Client: What stands out at this site is an arginine, a long, positively charged side chain on a helix, close to a strand lined with leucines. The target is a predicted bacterial acetyltransferase, and the binder is a 64-residue minibinder.
Target sequence: MNDMLLRAARPYEAAALSELALRSKAHWGYDEAFLERCRAELTLRSDDVTAHRTTVAEIDGHLAGFYSLAGQAPEGELTYLYVEPDHIGSGVGRRLWQHAVDTARALGFERFTLDADPFAEDFYRRMGAVRIGLVPSGSIPGRPLPQLAYRLL
Starting binder sequence: MDARLDREYYARLPDEEFAEELEFFFGDDATEEQLRMKAEMYGVPEERFQRLLALYRERKRRRQ

A model of the two together, with the target as the first chain:
Amino acid sequence: MNDMLLRAARPYEAAALSELALRSKAHWGYDEAFLERCRAELTLRSDDVTAHRTTVAEIDGHLAGFYSLAGQAPEGELTYLYVEPDHIGSGVGRRLWQHAVDTARALGFERFTLDADPFAEDFYRRMGAVRIGLVPSGSIPGRPLPQLAYRLL
Amino acid sequence: MDARLDREYYARLPDEEFAEELEFFFGDDATEEQLRMKAEMYGVPEERFQRLLALYRERKRRRQ
Repeated sequence: MNDMLLRAARPYEAAALSELALRSKAHWGYDEAFLERCRAELTLRSDDVTAHRTTVAEIDGHLAGFYSLAGQAPEGELTYLYVEPDHIGSGVGRRLWQHAVDTARALGFERFTLDADPFAEDFYRRMGAVRIGLVPSGSIPGRPLPQLAYRLL
Repeated sequence: MDARLDREYYARLPDEEFAEELEFFFGDDATEEQLRMKAEMYGVPEERFQRLLALYRERKRRRQ
């Protein structure tokens, strides 16, 4: 694995992170019409970077992935976790997850929730999250998304 | 290996910029314990942590 750095995102990176999220979503094979309907939810504004405590992973000076963690103790929400397609399966997701958990613990969260893409649910389960229900997709009418929770001990 | 790169990055980060990152994650009302837990993610030595804590508190006062 190349050297990986995790650091706070810079607000001016919002556009690059938005494009990364879209490429990551596309990796699951969704067609262009589906992705276009998701674009609004996958578009970060500069204010979102700060408000959701966005953290990036860099490999060789290039963005490899990011997460966003929102909320105030005791409850949080993991609002984004995306990995550049070229780095999927290389440990970037697990490293981002661990950094998010450590950060959530420092923030005093007792748990955080997330709305998972169905293709990503197994990843979150392997990380220790548990499905707690289904929520409607904000982007795709009628589509349920798994909602998971991770409990900090 | 990845933890070492993080430590090297934060070791070179100026204290003022590091304090800004702490504000990014916690706002201006973090407890000493919260700040310590975050700094420990990067292996920050105690002497430096005390400087960061003092700077974090000073920056809060400047905003009042």
That arginine is target R95. How does the parent meet it, and how firm is the evidence?

Consultant: The binder's N-terminal loop reaches R95 through D6. Its second helix lays F24, F25 and F26 across the target from A8 to L107, and its third helix lines up along the target helix holding H99 and T103. All of this is computed: both the structures and the verdicts on binding are model predictions, with no laboratory measurement behind them.

Client: Start with D6K, then. In the parent, D6 forms a salt bridge with target R95 and its side chain hydrogen-bonds to the backbone of target L6. Is the substitution neutral as far as binding goes?

Consultant: No, it's predicted to be strongly detrimental, so the parent stands. The mutant has no reliably predicted placement on the target, so its new contacts can't be read. The likely problem is charge: lysine puts a positive group where the parent's acid met positive R95.

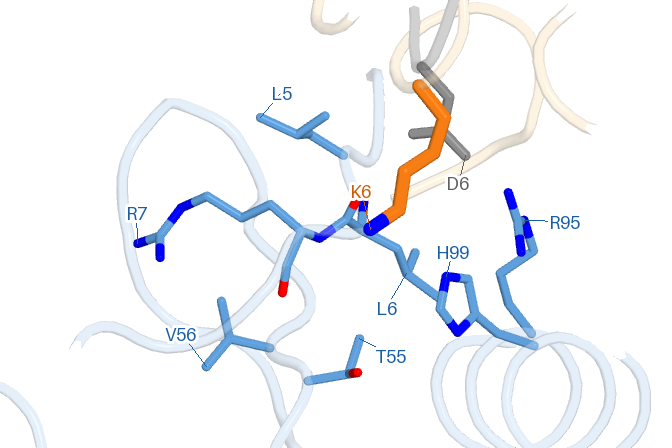
D6K laid over the parent's pose, old side chain gray, new one orange, and target L5, L6, R7, T55, V56, R95 and H99 blue. Each close-up shows one of several predicted models, with close polar atoms joined by dashes; the text counts only contacts that most of the models share.

Client: Next, F26M, on the second helix. F26 packs against target A106 and L107. Is this something I'd regret ordering, binding-wise?

Consultant: No, binding is predicted to improve by a large margin, and M26 joins the parent. It touches the same two residues, while neighbouring F25 shifts its packing from target R53 to H99. The contacts alone don't explain so big a gain; perhaps flexible methionine fits this greasy patch better than a rigid ring.

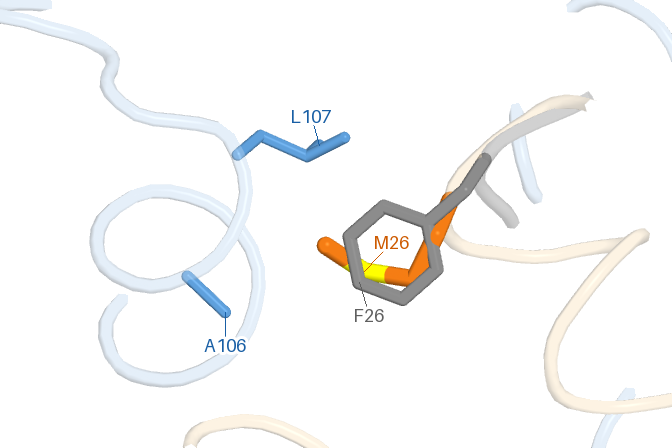
F26M beside target A106 and L107.

Client: How would M1L change the binder's engagement with the target? M1 starts the loop and has no steady target contact.

Consultant: It's predicted to weaken engagement, so M1 stays. L1 has no steady contact either, and nothing else at the interface changes, so the contacts offer no explanation.

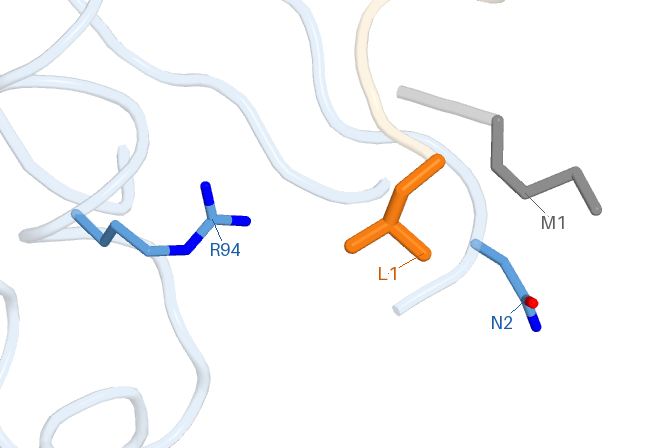
M1L at the start of the binder, with target N2 and R94.

Client: Is F25Y a neutral change as far as binding goes? F25 packs on target A8 and H99, and its backbone hydrogen-bonds to R53.

Consultant: No, it's predicted to be beneficial, and Y25 is carried forward. It keeps those contacts, packs on target R53 as well, and adds side-chain hydrogen bonds to T55 and the backbone of A8. Tyrosine's hydroxyl probably helps by giving the ring a polar end among polar partners. Elsewhere, the binder's Y10 and Q34 gain hydrogen bonds to the backbones of target L6 and A106.

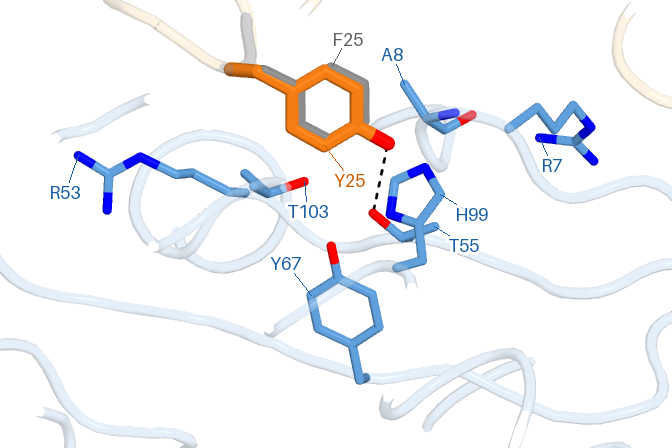
F25Y with target R7, A8, R53, T55, Y67, H99 and T103.

Client: On the third helix, take M37H and K38R together. M37 packs on target R105 and A106; K38 hydrogen-bonds to T103. Would I regret ordering the pair?

Consultant: Probably; predicted binding gets much worse, and the parent is unchanged. H37 touches only A106, while R38 keeps its bond to T103. Y10 and Q34 lose hydrogen bonds to the backbones of target L6 and L107, and M41 no longer packs on H99. The pair alone can't say which substitution is responsible.

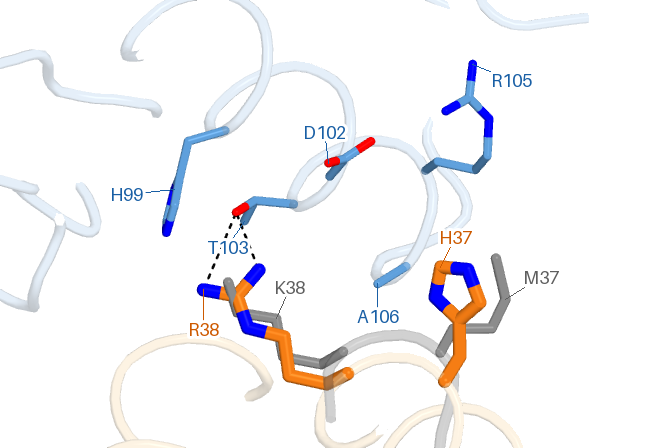
M37H and K38R with target H99, D102, T103, R105 and A106.

Client: Then K38R by itself, with M37 left in place. How would it change engagement with the target, given K38's bond to T103?

Consultant: It's predicted to weaken engagement greatly, so K38 stays. R38 still bonds to T103, but the Y10 and Q34 hydrogen bonds disappear again. Since charge is preserved, arginine's bulkier head group may be what disturbs the fit. This substitution is costly without M37H, whose own effect remains unknown.

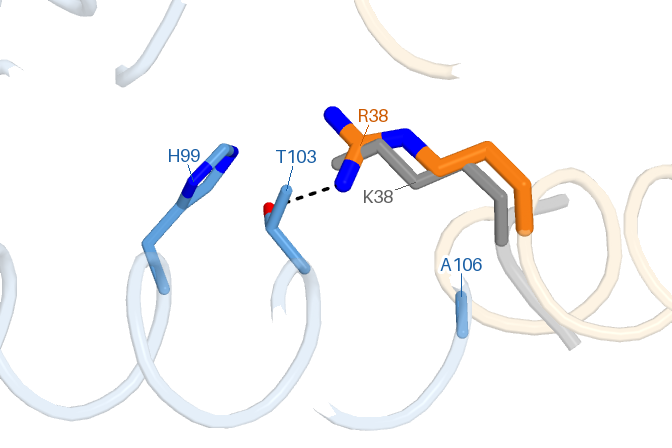
K38R with target H99, T103 and A106.

Client: Back to the loop with L5A. L5 packs on target N2 and D3. Is it neutral as far as binding goes?

Consultant: Yes, it's predicted to be about neutral, and the parent keeps L5. A5 still packs on D3 but loses N2. A greasy leucine probably gains little from such polar neighbours, so trimming it costs little.

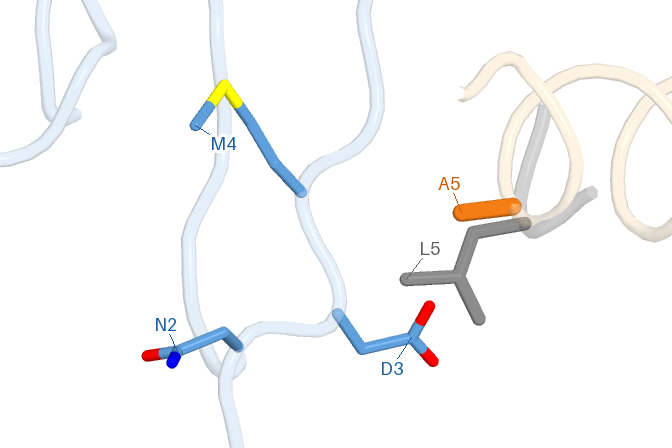
L5A with target N2, D3 and M4.

Client: Is D6A something I'd regret ordering? It removes the side chain that bridges to target R95 and bonds to the backbone of L6.

Consultant: Probably; binding is predicted to get worse, so D6 stays. A6 has only a slight contact with target L5, and the binder's Y42 also loses its hydrogen bond to H99. Alanine can't replace the charge or the hydrogen bond, which plausibly accounts for the loss.

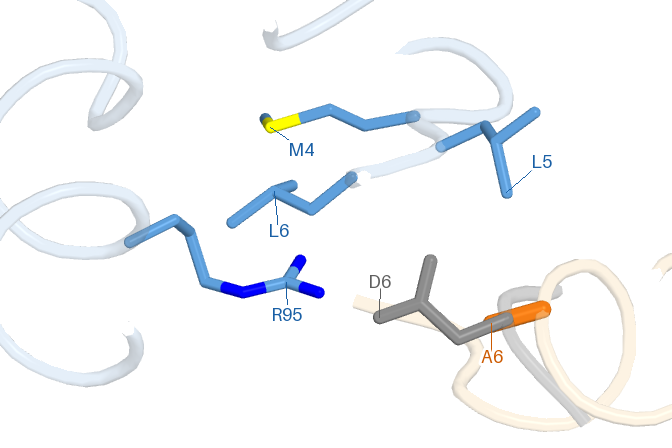
D6A with target M4, L5, L6 and R95.

Client: How would E21Y with F24E change engagement? On the second helix, E21 packs on target A8 and hydrogen-bonds to its backbone, while F24 packs on A8, V49, T50, R53 and T54.

Consultant: The pair is predicted to weaken engagement severely, and the parent stands. Neither new side chain has a trustworthy position. Putting a charged glutamate in place of a broadly packed ring is a plausible cause, but the two substitutions aren't separated.

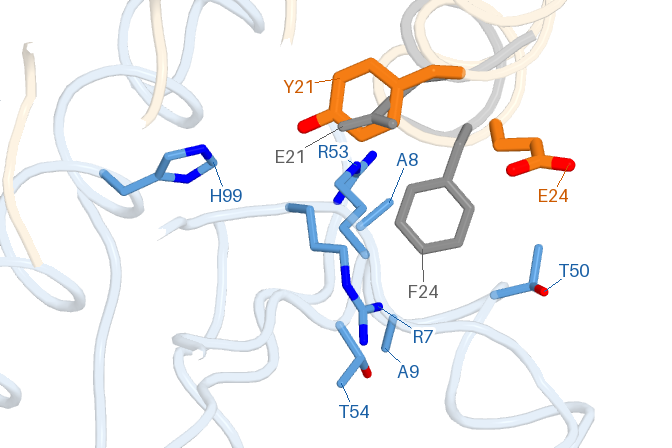
E21Y and F24E laid over the parent's pose, with target R7, A8, A9, T50, R53, T54 and H99.

Client: Now D2S with E21S. D2, in the loop, lightly touches target N2, M4 and R95; E21 has the A8 contacts just described. Is the pair neutral?

Consultant: No, it's predicted to be detrimental, so neither is kept. S2 retains only a faint touch on R95, S21 has no steady contact, and Y10 loses its bond to the backbone of L6. Serine may be too short to do glutamate's job at A8, though D2S could share the blame.

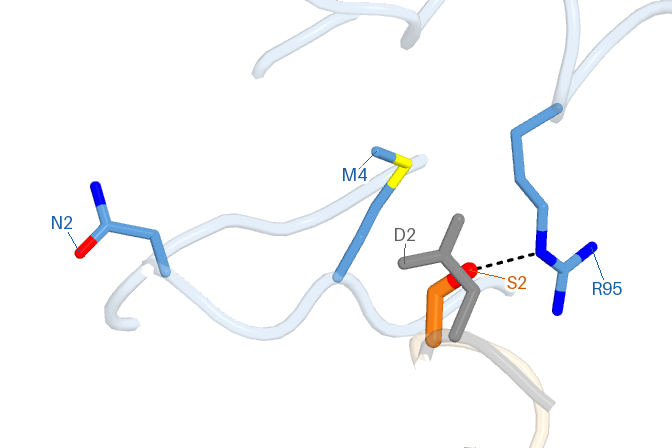
D2S with target N2, M4 and R95.

Client: Would I regret ordering Y9W with Q34D? Y9, on the first helix, packs on target L5; Q34, on the third, hydrogen-bonds to the backbones of A106 and L107.

Consultant: Probably; predicted binding gets worse, and the parent is retained. W9 packs on L5 and also R7, but D34 loses both hydrogen bonds and merely brushes A106. Aspartate's shorter, charged side chain may suit that spot poorly, though the pair can't prove it.

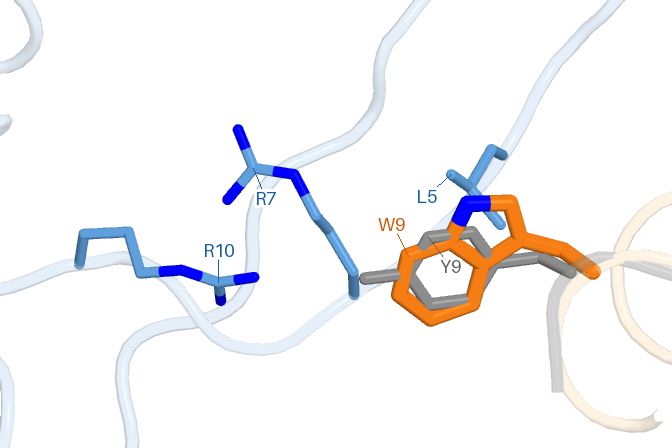
Y9W with target L5, R7 and R10.

Client: How would M37Q change engagement? M37 packs on target R105 and A106.

Consultant: It's predicted to leave engagement about unchanged, so the parent keeps M37. Q37 packs on the same two residues, probably because it is similar in length. Q34's bond to the backbone of A106 and Y42's to H99 both vanish, without a clear predicted cost.

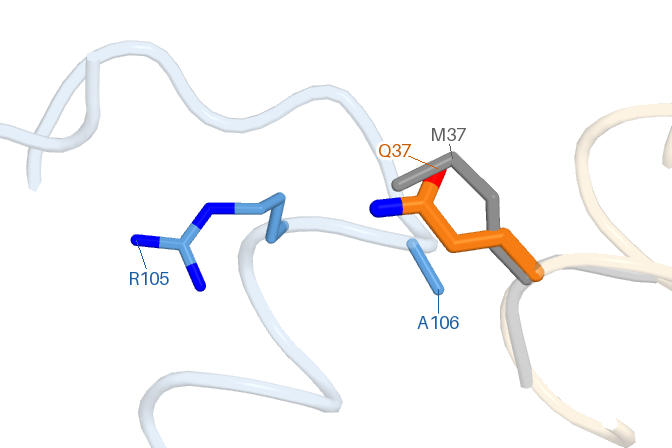
M37Q with target R105 and A106.

Client: Is M1Q with F24I neutral? M1 has no steady contact, while F24 covers target A8, V49, T50, R53 and T54.

Consultant: No, it's predicted to be detrimental, and the parent stands. Q1 still touches nothing steadily, and I24 packs only on A8. Y25 also loses its backbone bond to R53 and its packing there. Isoleucine is smaller than phenylalanine and lacks its flat ring, which may explain the lost coverage, but M1Q came along too.

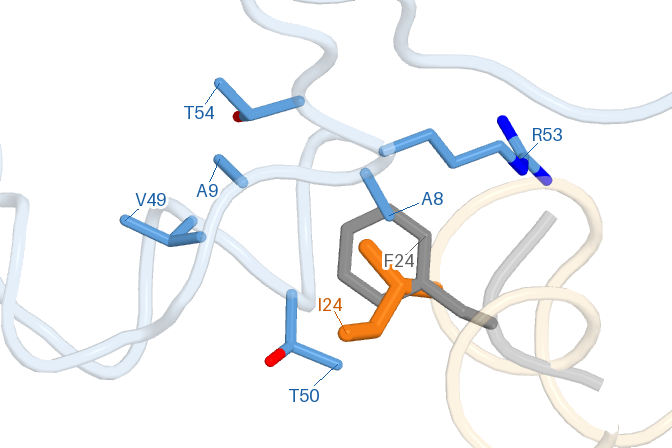
F24I with target A8, A9, V49, T50, R53 and T54.

Client: Would I regret ordering E21A alone? It removes the side chain that packs on target A8 and bonds to its backbone.

Consultant: Probably; binding is predicted to get much worse, so E21 stays. A21 has no steady contact, and Y10 and Q34 lose bonds to the backbones of target L6 and A106. Alanine has no polar group to replace glutamate's, a likely part of the loss.

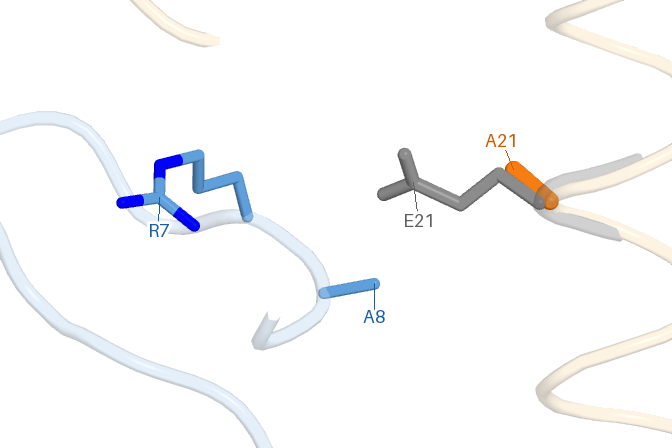
E21A with target R7 and A8.

Client: How would L5F with D6N change engagement? L5 packs on target N2 and D3; D6 has its salt bridge to R95 and its bond to the backbone of L6.

Consultant: The pair is predicted to strengthen engagement, and both join the parent. F5 now packs on target L6, R95, Q98 and H99. N6 gives up the salt bridge but hydrogen-bonds to the backbones of M4 and L6 and packs on L5. The binder's R4 gains a salt bridge to D102 and a backbone bond to R95, while Q34 loses its bond to A106. The new aromatic surface may repay the lost charge pairing, though credit belongs to the pair.

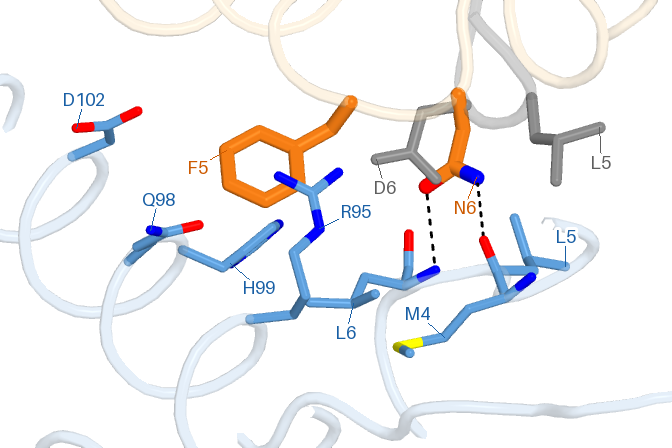
L5F and D6N, with the old binder laid over the new pose and target M4, L5, L6, R95, Q98, H99 and D102.

Client: With that parent, is Y25H neutral? Y25 packs on target A8, R53 and H99, and its side chain bonds to T55 and the backbone of A8.

Consultant: Yes, it's predicted to be about neutral, and Y25 remains. H25 keeps the T55 bond and the backbone bond to R53, but packs on A8 and T103 instead. E21 picks up a bond to the backbone of A8. Histidine is also aromatic and polar, which probably lets it stand in.

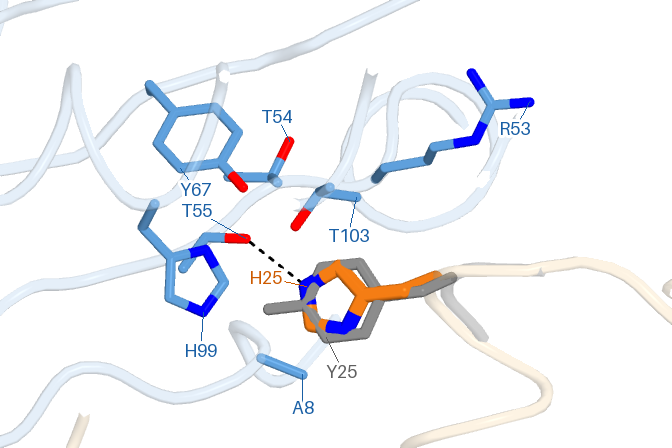
Y25H with target A8, R53, T54, T55, Y67, H99 and T103.

Client: Would I regret ordering E21Q? In this parent, E21 packs on target A8.

Consultant: Not really; predicted binding is about unchanged, and E21 stays. Q21 only grazes A8. It is close to glutamate in size and still polar, so the negative charge itself may matter little here.

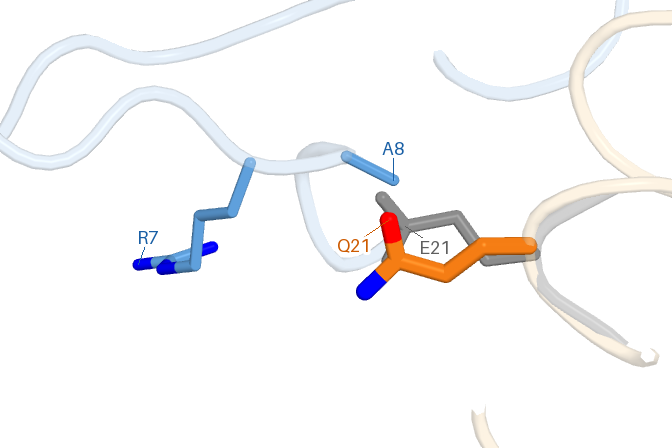
E21Q with target R7 and A8.

Client: How would M41G change engagement? On the third helix, M41 packs on target H99 and D102.

Consultant: It's predicted to weaken engagement greatly, so M41 stays. G41 has no steady contact, R4 loses its packing and salt bridge with D102, and Q34 loses its bond to the backbone of L107. Glycine has no side chain to fill the space, the likeliest reason.

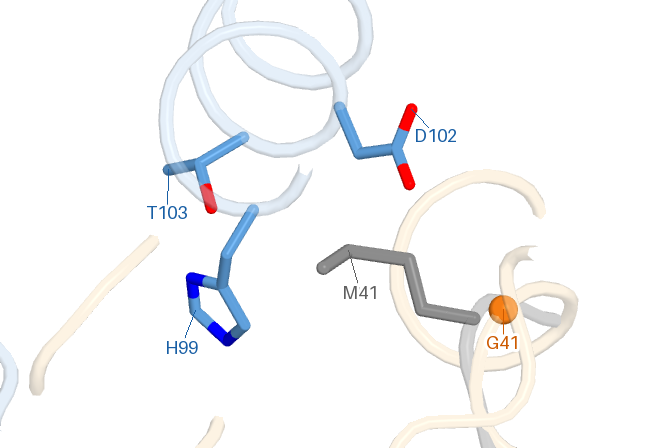
M41G with target H99, D102 and T103.

Client: Finally, Y42D, also on the third helix. Y42 hydrogen-bonds to target H99. Is it neutral?

Consultant: No, it's predicted to be strongly detrimental, and Y42 is kept. D42 has no steady contact, and R4 loses its contacts with R95 and D102. Losing the H99 bond can't be the whole story, since M37Q lost it too at little predicted cost; swapping a large ring for a small, charged group may also hurt.

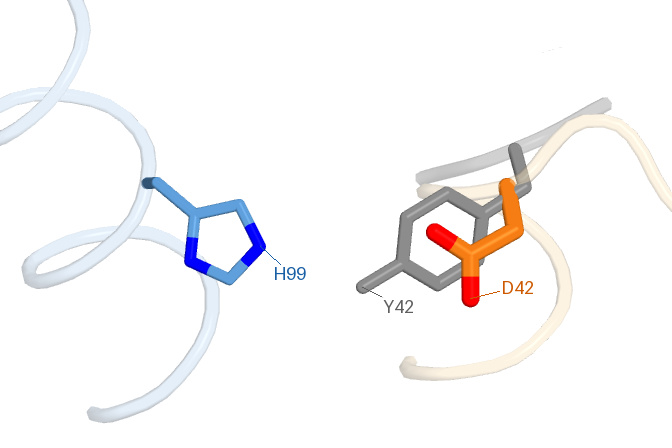
Y42D with target H99.

Client: So which design leads overall?

Consultant: The parent carrying L5F, D6N, F25Y and F26M, predicted to bind far better than the start.
Final binder sequence: MDARFNREYYARLPDEEFAEELEFYMGDDATEEQLRMKAEMYGVPEERFQRLLALYRERKRRRQ

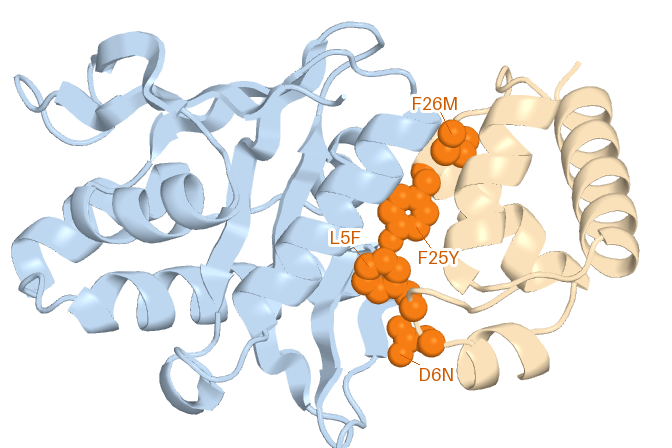
The whole complex, target pale blue and binder pale orange, with the side chains that differ from the start as orange spheres.

Client: What does this target want from a binder?

Consultant: The predictions favor a loop that meets target R95 and L6 with an aromatic at 5 and asparagine at 6, a pairing tested only together. Lysine at 6 looks poor, and alanine did worse than the original aspartate.

On the second helix, they favor a polar side chain of glutamate's length at 21, where glutamine also serves but alanine doesn't. Position 24 seems to want phenylalanine's broad packing, though both its replacements came with other changes. Position 25 suits a polar aromatic, tyrosine or histidine, near A8 and T55, and 26 prefers methionine to phenylalanine against A106 and L107.

On the third helix, keep lysine at 38 by T103, methionine at 41 against H99 and D102, and tyrosine at 42 by H99. Position 37 accepts methionine or glutamine. Glutamine at 34 looks worth keeping, but aspartate there was tested only alongside Y9W. Above all, avoid emptying the contact at 41, and don't assume that a matching charge is enough: arginine at 38 keeps both the charge and the T103 bond, yet is predicted to bind much worse.